A binder at this site has to cover exposed aromatic and aliphatic side chains while accommodating the backbone polar groups and arginines around them. The target is a PD-(D/E)XK endonuclease-like domain-containing protein from Micrococcales, and the binder is an 84-residue helical minibinder. All structures and binding effects here are computed, not measured.

Target: MYRTRGTFSQDLKDANTTLGAYLRSTFPYLKPIQADYKARADALAVDSAGASATMIGTAVDLIPRLIAEPSELPDSAAQLFPFNEGYHEELAGLVALANDPERETQARAAWGLALCVSAFRAGVAVAPRIPELVRSREFSAPLMMTEAPPEAVVELTALRELLEARLMSRLQPPTVFGPLFDLSRPGDGQRIAAEADLISGGTLVDIKSNLAPKTKAGDRPDVLKPEHVHQLLGYALLDYSDAYEIRSLAIYSARYGTLTDWPLERVAETAAGRAVDFSAERQKVWDLMQDEIEFV

Starting binder: GEEELFQRFQDVVAPYLPRLSEKERELLERAERWAVEQIAVIPDPSDIDIVEYLMFVLPEIEVFTPEEINRIVERLKETLARQR

Predicted complex (target, then binder):
């Protein structure tokens, strides 16, 4: 068993890592992609009500799979409890409640599941109520439903309504939620653990719940950060055998209700400033991620 | 490092080992291994991180009673308070 948190995201953000250095060297010209994103952006639809941005992001990332696969338990929540099947039954209860007809119930269930996912990915200390409940043997779906603060219920209700209207209707079979790229690290026994949000009909979609900065006029026009472009390219590069057949990259901007997409080749060639053989770049990334002999 | 921290846990649970069945000992070893795996991705992990993961998994495996878990926690906290 392994975690997907921290390995890919850390490498991506650090110019001194092999992957981070490769992305910055090979794909430096991101401004035209950012400009196209901005030209296609909509006005802010769902503002913050004061909930934790990190927790909202985790919950929003889960919601599409909860809607589309209502009988499936997310692995990232299940892996938090490796020994007790009774806790898996409680998590399955939260998954069922995430599809309750009542919007507030849906939001509270998504938040409870997001706490479990955050504890698995970032460590149990980020959700200290969970270890308390486990130590007292009181971990349960009803108690996890009580953890959502009122502002999170407000935000998640609005974000889910928008996502149902703007993302779910655009998904095309086959759809894979939480695709893993962890088999990419040969040689030294360590893995780059990477999990994307979803791949749908050949489009790799990354979900973003960020608020854009306020302008002097007081509005928040949407923006695409450079690291998000590198993240999309990174996921596509780690699909070494093209197993997912990724042909397009997309951002769903959850607070803005926009799905912005591009052909993979257009992003790669624009960011590189040259023609790109993406299969060859996958091979380069594979070679770079080999054992220490190839990196010396 | 991690080896020293897990040695402290092993010392604290050693008095209980004679009463555990072979299956219970195996489950305890699996739980310890799981905790090691969870902290392996944490940069510069602390004694607290290791203790938190061990104390998280002990109730789940149900090898110890709640009273025994409380004693293990208290002994581990005492061990961490001492300098070595």
């Amino acid at each position: 068993m392994y975690r997907t948190r921290g390995t890919f995201s850390q490498d991506l953000k650090d110019a001194n890592t092999t992957l981070g250095a490769y992305l910055r060297s090979t794909f430096p010209y991101l401004k035209p992609i950012q400009a196209d994103y901005k030209a296609r952006a909509d006005a802010l639809a769902v503002d913050s009500a004061g909930a934790s941005a990190t927790m909202i992001g985790t919950a929003v990332d889960l919601i599409p799979r909860l809607i589309a696969e209502p009988s499936e338990l997310p692995d990232s929540a299940a892996q938090l409890f490796p020994f007790n099947e009774g806790y898996h039954e409680e998590l399955a209860g939260l998954v069922a409640l995430a599809n309750d007809p009542e919007r507030e119930t849906q939001a509270r269930a998504a938040w409870g599941l997001a706490l479990c996912v955050s504890a698995f990915r970032a460590g149990v200390a980020v959700a200290p109520r969970i270890p308390e409940l486990v130590r007292s043997r009181e971990f349960s779906a009803p108690l996890m439903m009580t953890e959502a603060p009122p502002e999170a219920v407000v935000e998640l209700t609005a974000l889910r309504e928008l996502l149902e209207a703007r993302l779910m209707s655009r998904l095309q079979p086959p759809t894979v939620f939480g695709p893993l790229f962890d088999l990419s690290r040969p040689g030294d026994g360590q893995r780059i653990a990477a999990e994307a949000d979803l791949i749908s009909g050949g489009t790799l979609v990354d979900i973003k719940s960020n608020l854009a900065p306020k302008t002097k006029a007081g509005d928040r026009p949407d923006v695409l950060k450079p690291e998000h472009v590198h993240q999309l390219l990174g996921y596509a590069l780690l699909d070494y055998s093209d197993a997912y057949e990724i042909r397009s990259l997309a951002i769903y901007s959850a607070r803005y209700g926009t799905l912005t997409d591009w052909p993979l080749e257009r992003v790669a060639e624009t960011a590189a400033g040259r023609a790109v053989d993406f299969s060859a770049e996958r091979q380069k990334v594979w070679d770079l991620m080999q054992d220490e002999i190839e990196f010396v | 490092g991690e080896e020293e921290l897990f040695q402290r846990f092993q010392d604290v649970v050693a008095p209980y080992l004679p009463r555990l069945s072979e299956k219970e000992r195996e489950l305890l070893e699996r739980a310890e291994r799981w905790a090691v795996e969870q902290i392996a991705v944490i940069p510069d992990p602390s004694d607290i991180d290791i203790v938190e993961y061990l104390m998280f998994v002990l109730p789940e495996i149900e090898v110890f009673t709640p009273e025994e878990i409380n004693r293990i926690v208290e002994r581990l906290k005492e061990t961490l308070a001492r300098q070595r």

Binder helices 2 and 3 meet around the target's loop residue F83, and helix 3 also lies against target V124, P131 and V134. Each step modifies the best design so far.

The first step is D49S/E60D, in helix 3. D49 has no steady target contact, while E60 rests against target F81, F83 and N84 and hydrogen-bonds to the backbone of the latter two. Predicted binding is weaker, and the variant cannot be placed reliably. Aspartate may be too short to reach that backbone, though its effect is not isolated.

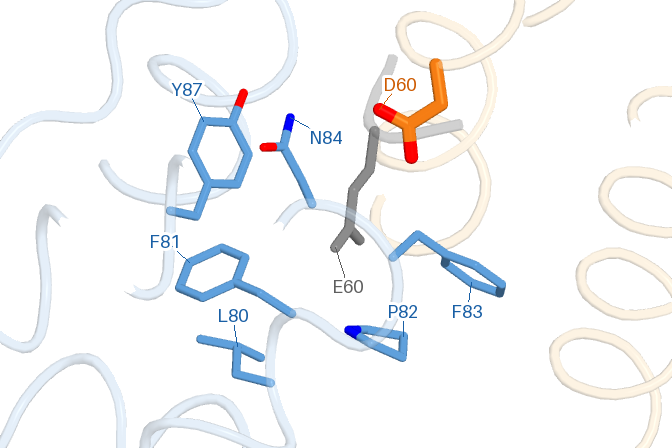
E60D overlaid on the earlier pose, with the old side chain gray, the new one orange, and target residues including F81, F83 and N84 blue. These views use one predicted model apiece and draw its polar contacts as dashes; the text counts only contacts that most of the models share.

E37D/I61F shortens a helix 2 glutamate that grazes target M1 and enlarges a helix 3 isoleucine lying against target F83. The modelled interaction gets weaker. Crowding near F83 is conceivable, but with no dependable pose, neither replacement can be blamed.

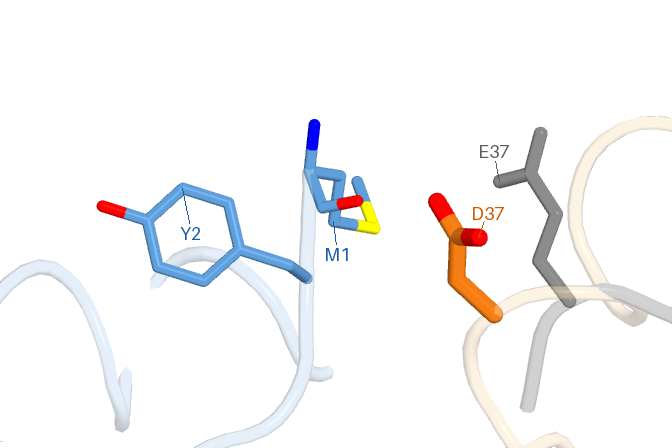
E37D beside target M1 and Y2.

Q38E puts a charge on a helix 2 residue that lightly touches target R3 and F120. The predicted effect is negative. The binding geometry is uncertain, so contacts cannot explain why an acid fares poorly near an arginine.

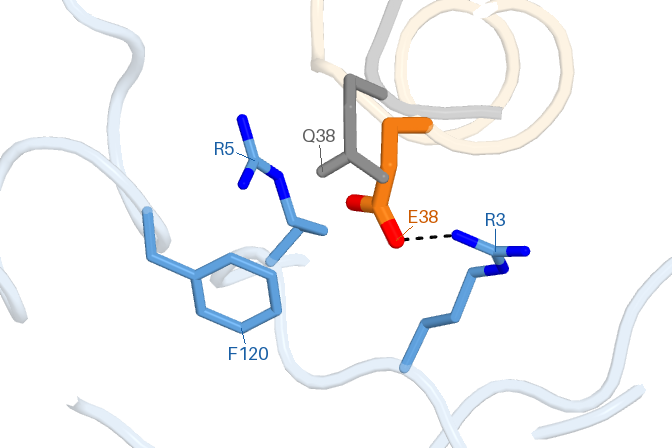
Q38E with target R3, R5 and F120.

Q38M/Q83L makes that same glutamine hydrophobic, along with one in helix 4 that lacks a stable target contact. This is a poorer predicted binder, again without a trustworthy pose to interpret. The starting design stays in place.

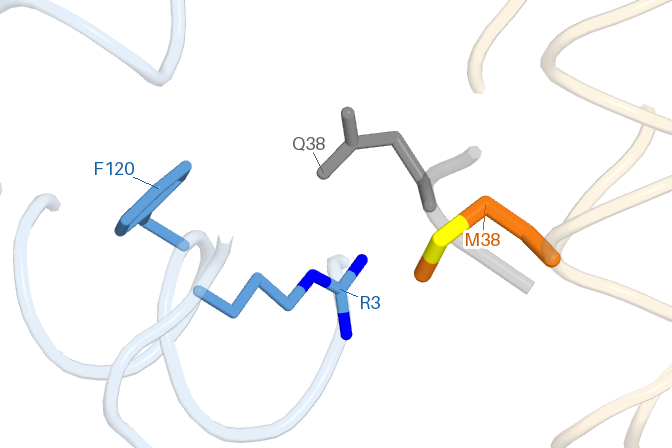
Q38M overlaid on the earlier pose, near target R3 and F120.

V41R replaces a helix 2 valine that sits against target R3. Predicted binding is much stronger, making this the best design so far. R41 hydrogen-bonds to the backbone of target F120, suggesting that a long polar side chain reaches a partner unavailable to valine.

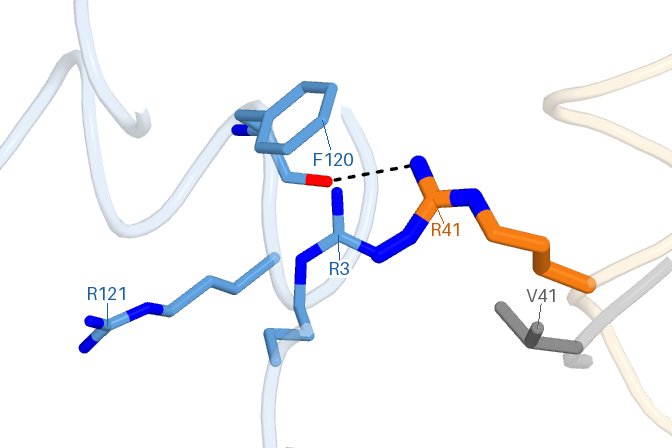
V41R with target R3, F120 and R121.

With R41 carried forward, R30Y changes a helix 2 arginine that leans on target F83. The modelled interaction weakens. Tyrosine still touches F83, and binder E52 gains a salt bridge to target R135, but binder E60 loses contact with target Y87. These mixed shifts offer no clear cause.

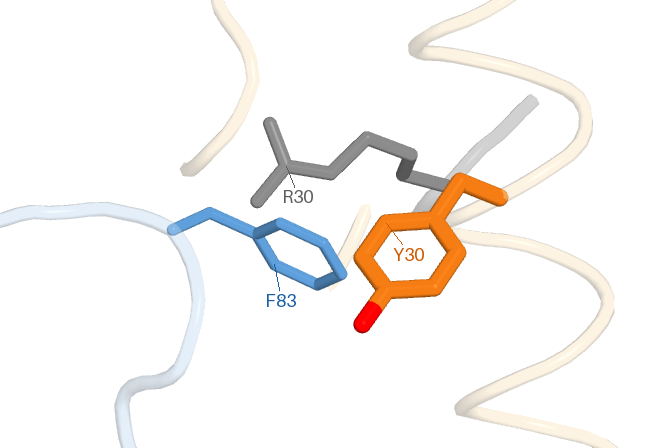
R30Y beside target F83.

V57W enlarges another neighbour of target F83, this time in helix 3. The predicted effect is strongly negative. W57 contacts target P82 and F83 and hydrogen-bonds to the L80 backbone, while binder Y53 loses its hydrogen bond to the target V124 backbone. Despite some contacts gained elsewhere, the bulky ring may disturb how the helix sits.

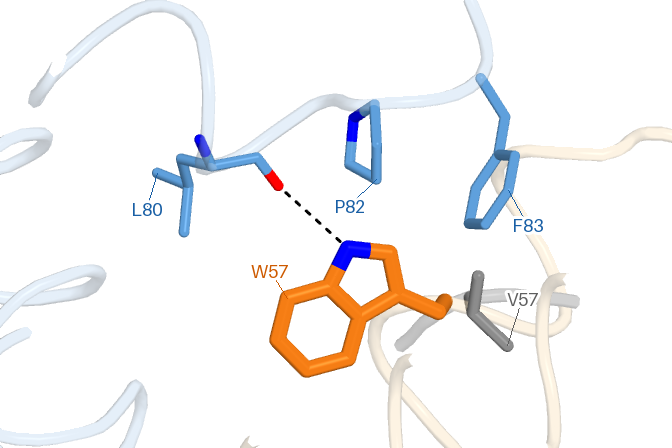
V57W with target L80, P82 and F83.

Q38Y returns to the helix 2 glutamine, which now just brushes target F120. The result is a far poorer predicted binder. Y38 lies against F120 and hydrogen-bonds to the target backbone at A119 and V124, but binder R41 and Y53 both lose their bonds to the target backbone. The tyrosine seems to displace existing interactions as it forms its own.

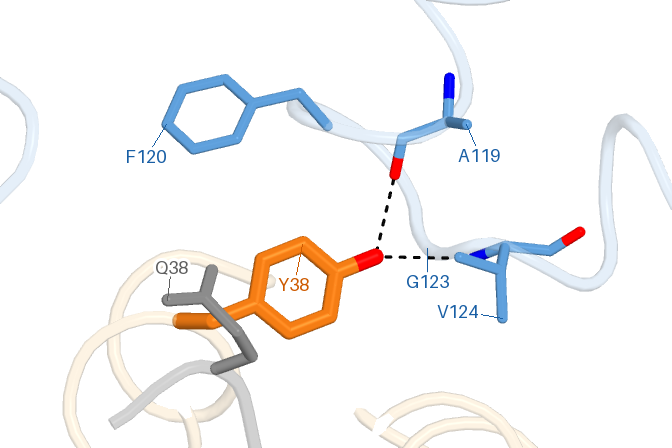
Q38Y among target A119, F120, G123 and V124.

P59E replaces a helix 3 proline resting on target V134 and R135. Predicted binding is about the same, so proline stays. Glutamate keeps both contacts without forming a salt bridge to R135, which may be why the charge adds little.

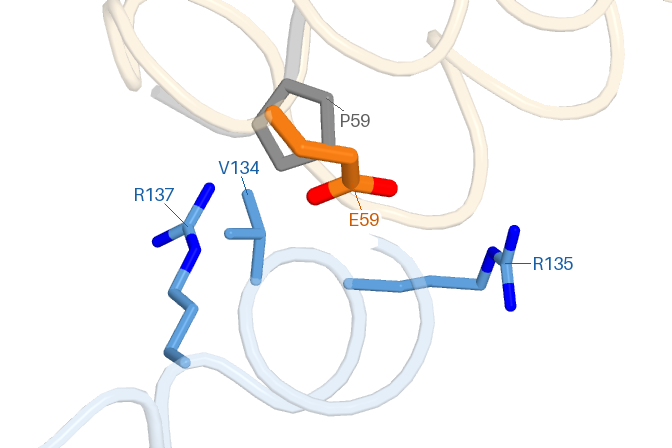
P59E near target V134, R135 and R137.

P59G instead removes the side chain that meets V134 and R135. The modelled interaction gets much stronger, and this becomes the best design so far. G59 only skims the target, while binder E62 gains a hydrogen bond to target N84 and contact with R137. Binder Y53 gains contact with target G123 but loses its V124 hydrogen bond, and binder V57 leaves target F83. Since glutamate also removes the proline without benefit, glycine's small size or flexibility probably lets neighbouring residues settle differently.

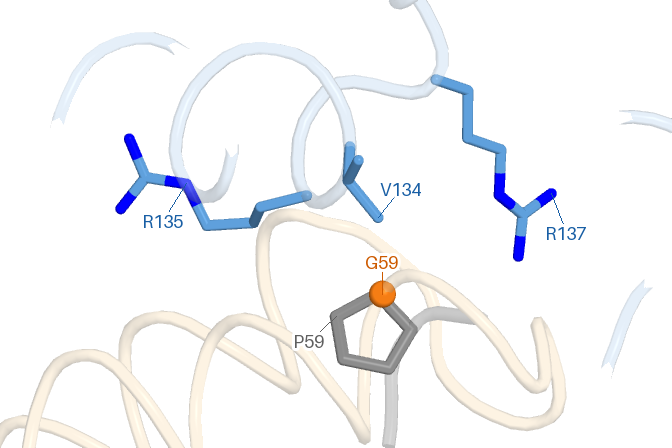
P59G near target V134, R135 and R137.

On that background, E60W replaces the glutamate that touches target F81, F83, N84 and Y87 and hydrogen-bonds to the F83 and N84 backbone. Predicted binding is far weaker. Tryptophan finds hydrophobic partners, including target P82 and V134, but the hydrogen bonds vanish, and binder A31, W34 and I61 all lose target F83. Together with the earlier aspartate variant, this suggests the loop needs an acceptor with glutamate's reach.

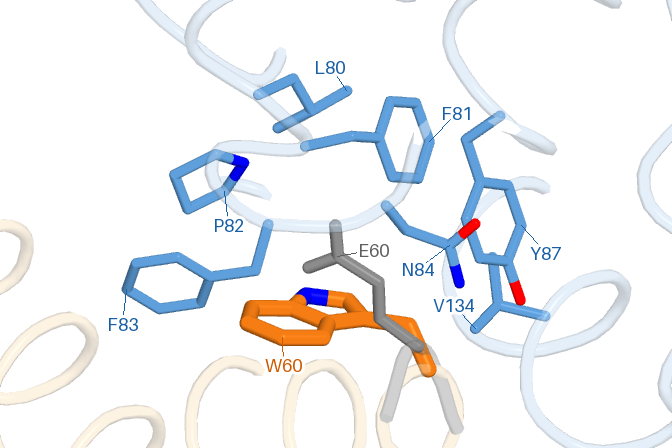
E60W among target F81, P82, F83, N84, Y87 and V134.

E52L/N70Y changes a helix 3 glutamate touching target A125 and a helix 4 asparagine hydrogen-bonded to target R135. The predicted effect is positive, and both replacements are kept. L52 spreads across target A125, P128 and P131, whereas Y70 hardly reaches R135. Binder Y53 regains its bond to target V124 and the binder P66 backbone bonds to R135, although binder E62 loses its bond to target N84. Leucine plausibly suits this nonpolar patch, but neither replacement is tested alone.

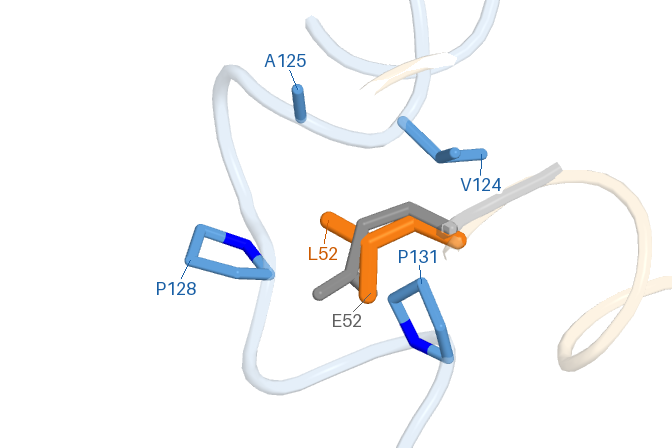
E52L with target V124, A125, P128 and P131.

Y53V/I69E alters the helix 3 tyrosine that covers target G123 and V124 and bonds to the V124 backbone, plus a helix 4 isoleucine against target R135. This variant is a poorer predicted binder. Binder E69 and E62 form salt bridges with target R137, but V53 scarcely meets V124, and binder L52 loses target P128 and P131. Lost packing may outweigh the new charge pairs, with each replacement's share unknown.

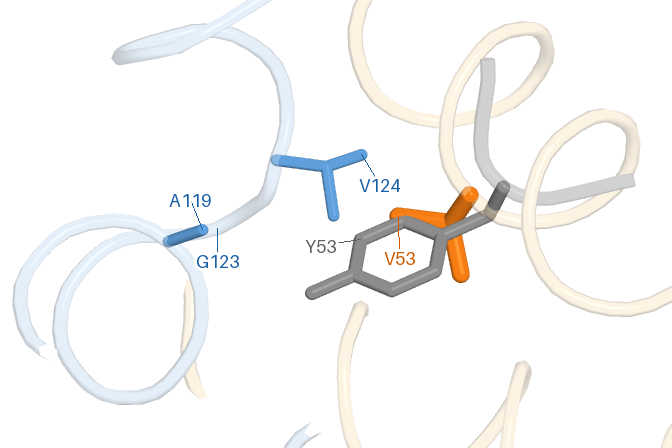
Y53V beside target A119, G123 and V124.

R41K swaps the helix 2 arginine, which by now only grazes target F120. Predicted binding is essentially unchanged, and arginine is retained. Lysine makes no lasting contact, so the hydrogen bond seen earlier at this position appears dispensable in this background.

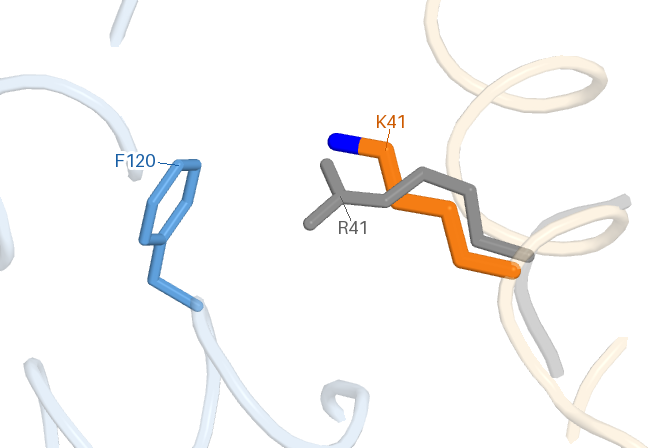
R41K near target F120.

D49N neutralizes a helix 3 aspartate in marginal contact with target A125. The predicted effect is neutral, and aspartate stays. Asparagine touches A125 just as lightly, suggesting that charge matters little here.

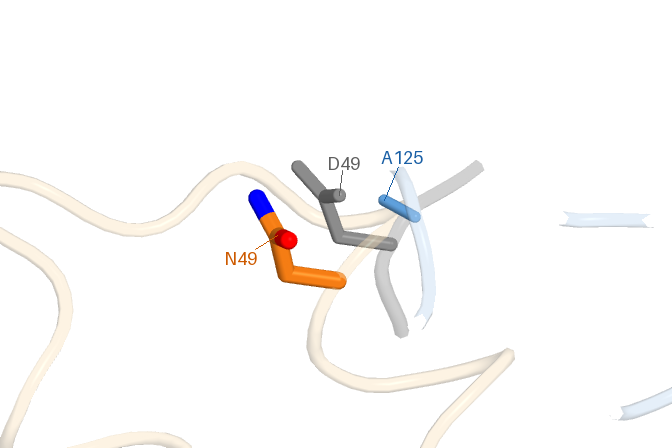
D49N near target A125.

The best design overall carries V41R/E52L/P59G/N70Y. It is a far better predicted binder than the start, with a confidently modelled interface.

Final binder: GEEELFQRFQDVVAPYLPRLSEKERELLERAERWAVEQIARIPDPSDIDIVLYLMFVLGEIEVFTPEEIYRIVERLKETLARQR

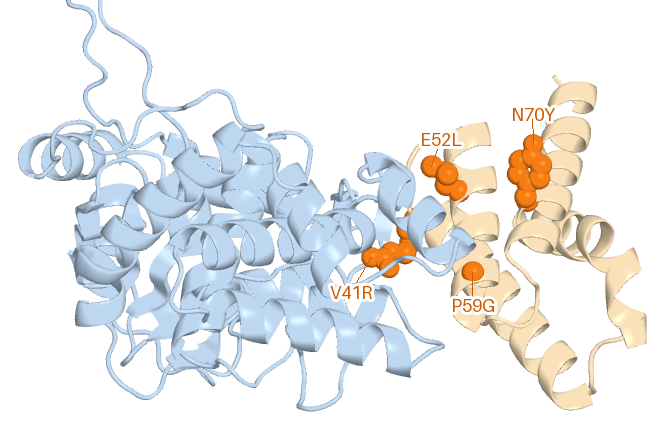
The final complex, with the target pale blue, the binder pale orange and side chains that differ from the start as orange spheres.

The predictions favor a binder that surrounds target F83 with L27, R30, A31, W34 and I61, and offers glutamate at position 60 to the target's F83 and N84 backbone. Binder F56, never varied here, fills the hydrophobic patch formed by target L80, F81, V124, I130, P131 and V134. Beside it, tyrosine at 53 and leucine at 52 appear to suit the target surface from G123 to P131, though both rest on paired replacements. Binder E62, F64, P66 and I69 line the edge at target R135 and R137.

The predictions also favor glycine at binder position 59 and a long basic residue at 41. They argue against tryptophan at 57 or 60, tyrosine at 30, and the replacements tried for Q38. Above all, avoid buying a new hydrogen bond or salt bridge at the cost of the packing and backbone contacts already in place.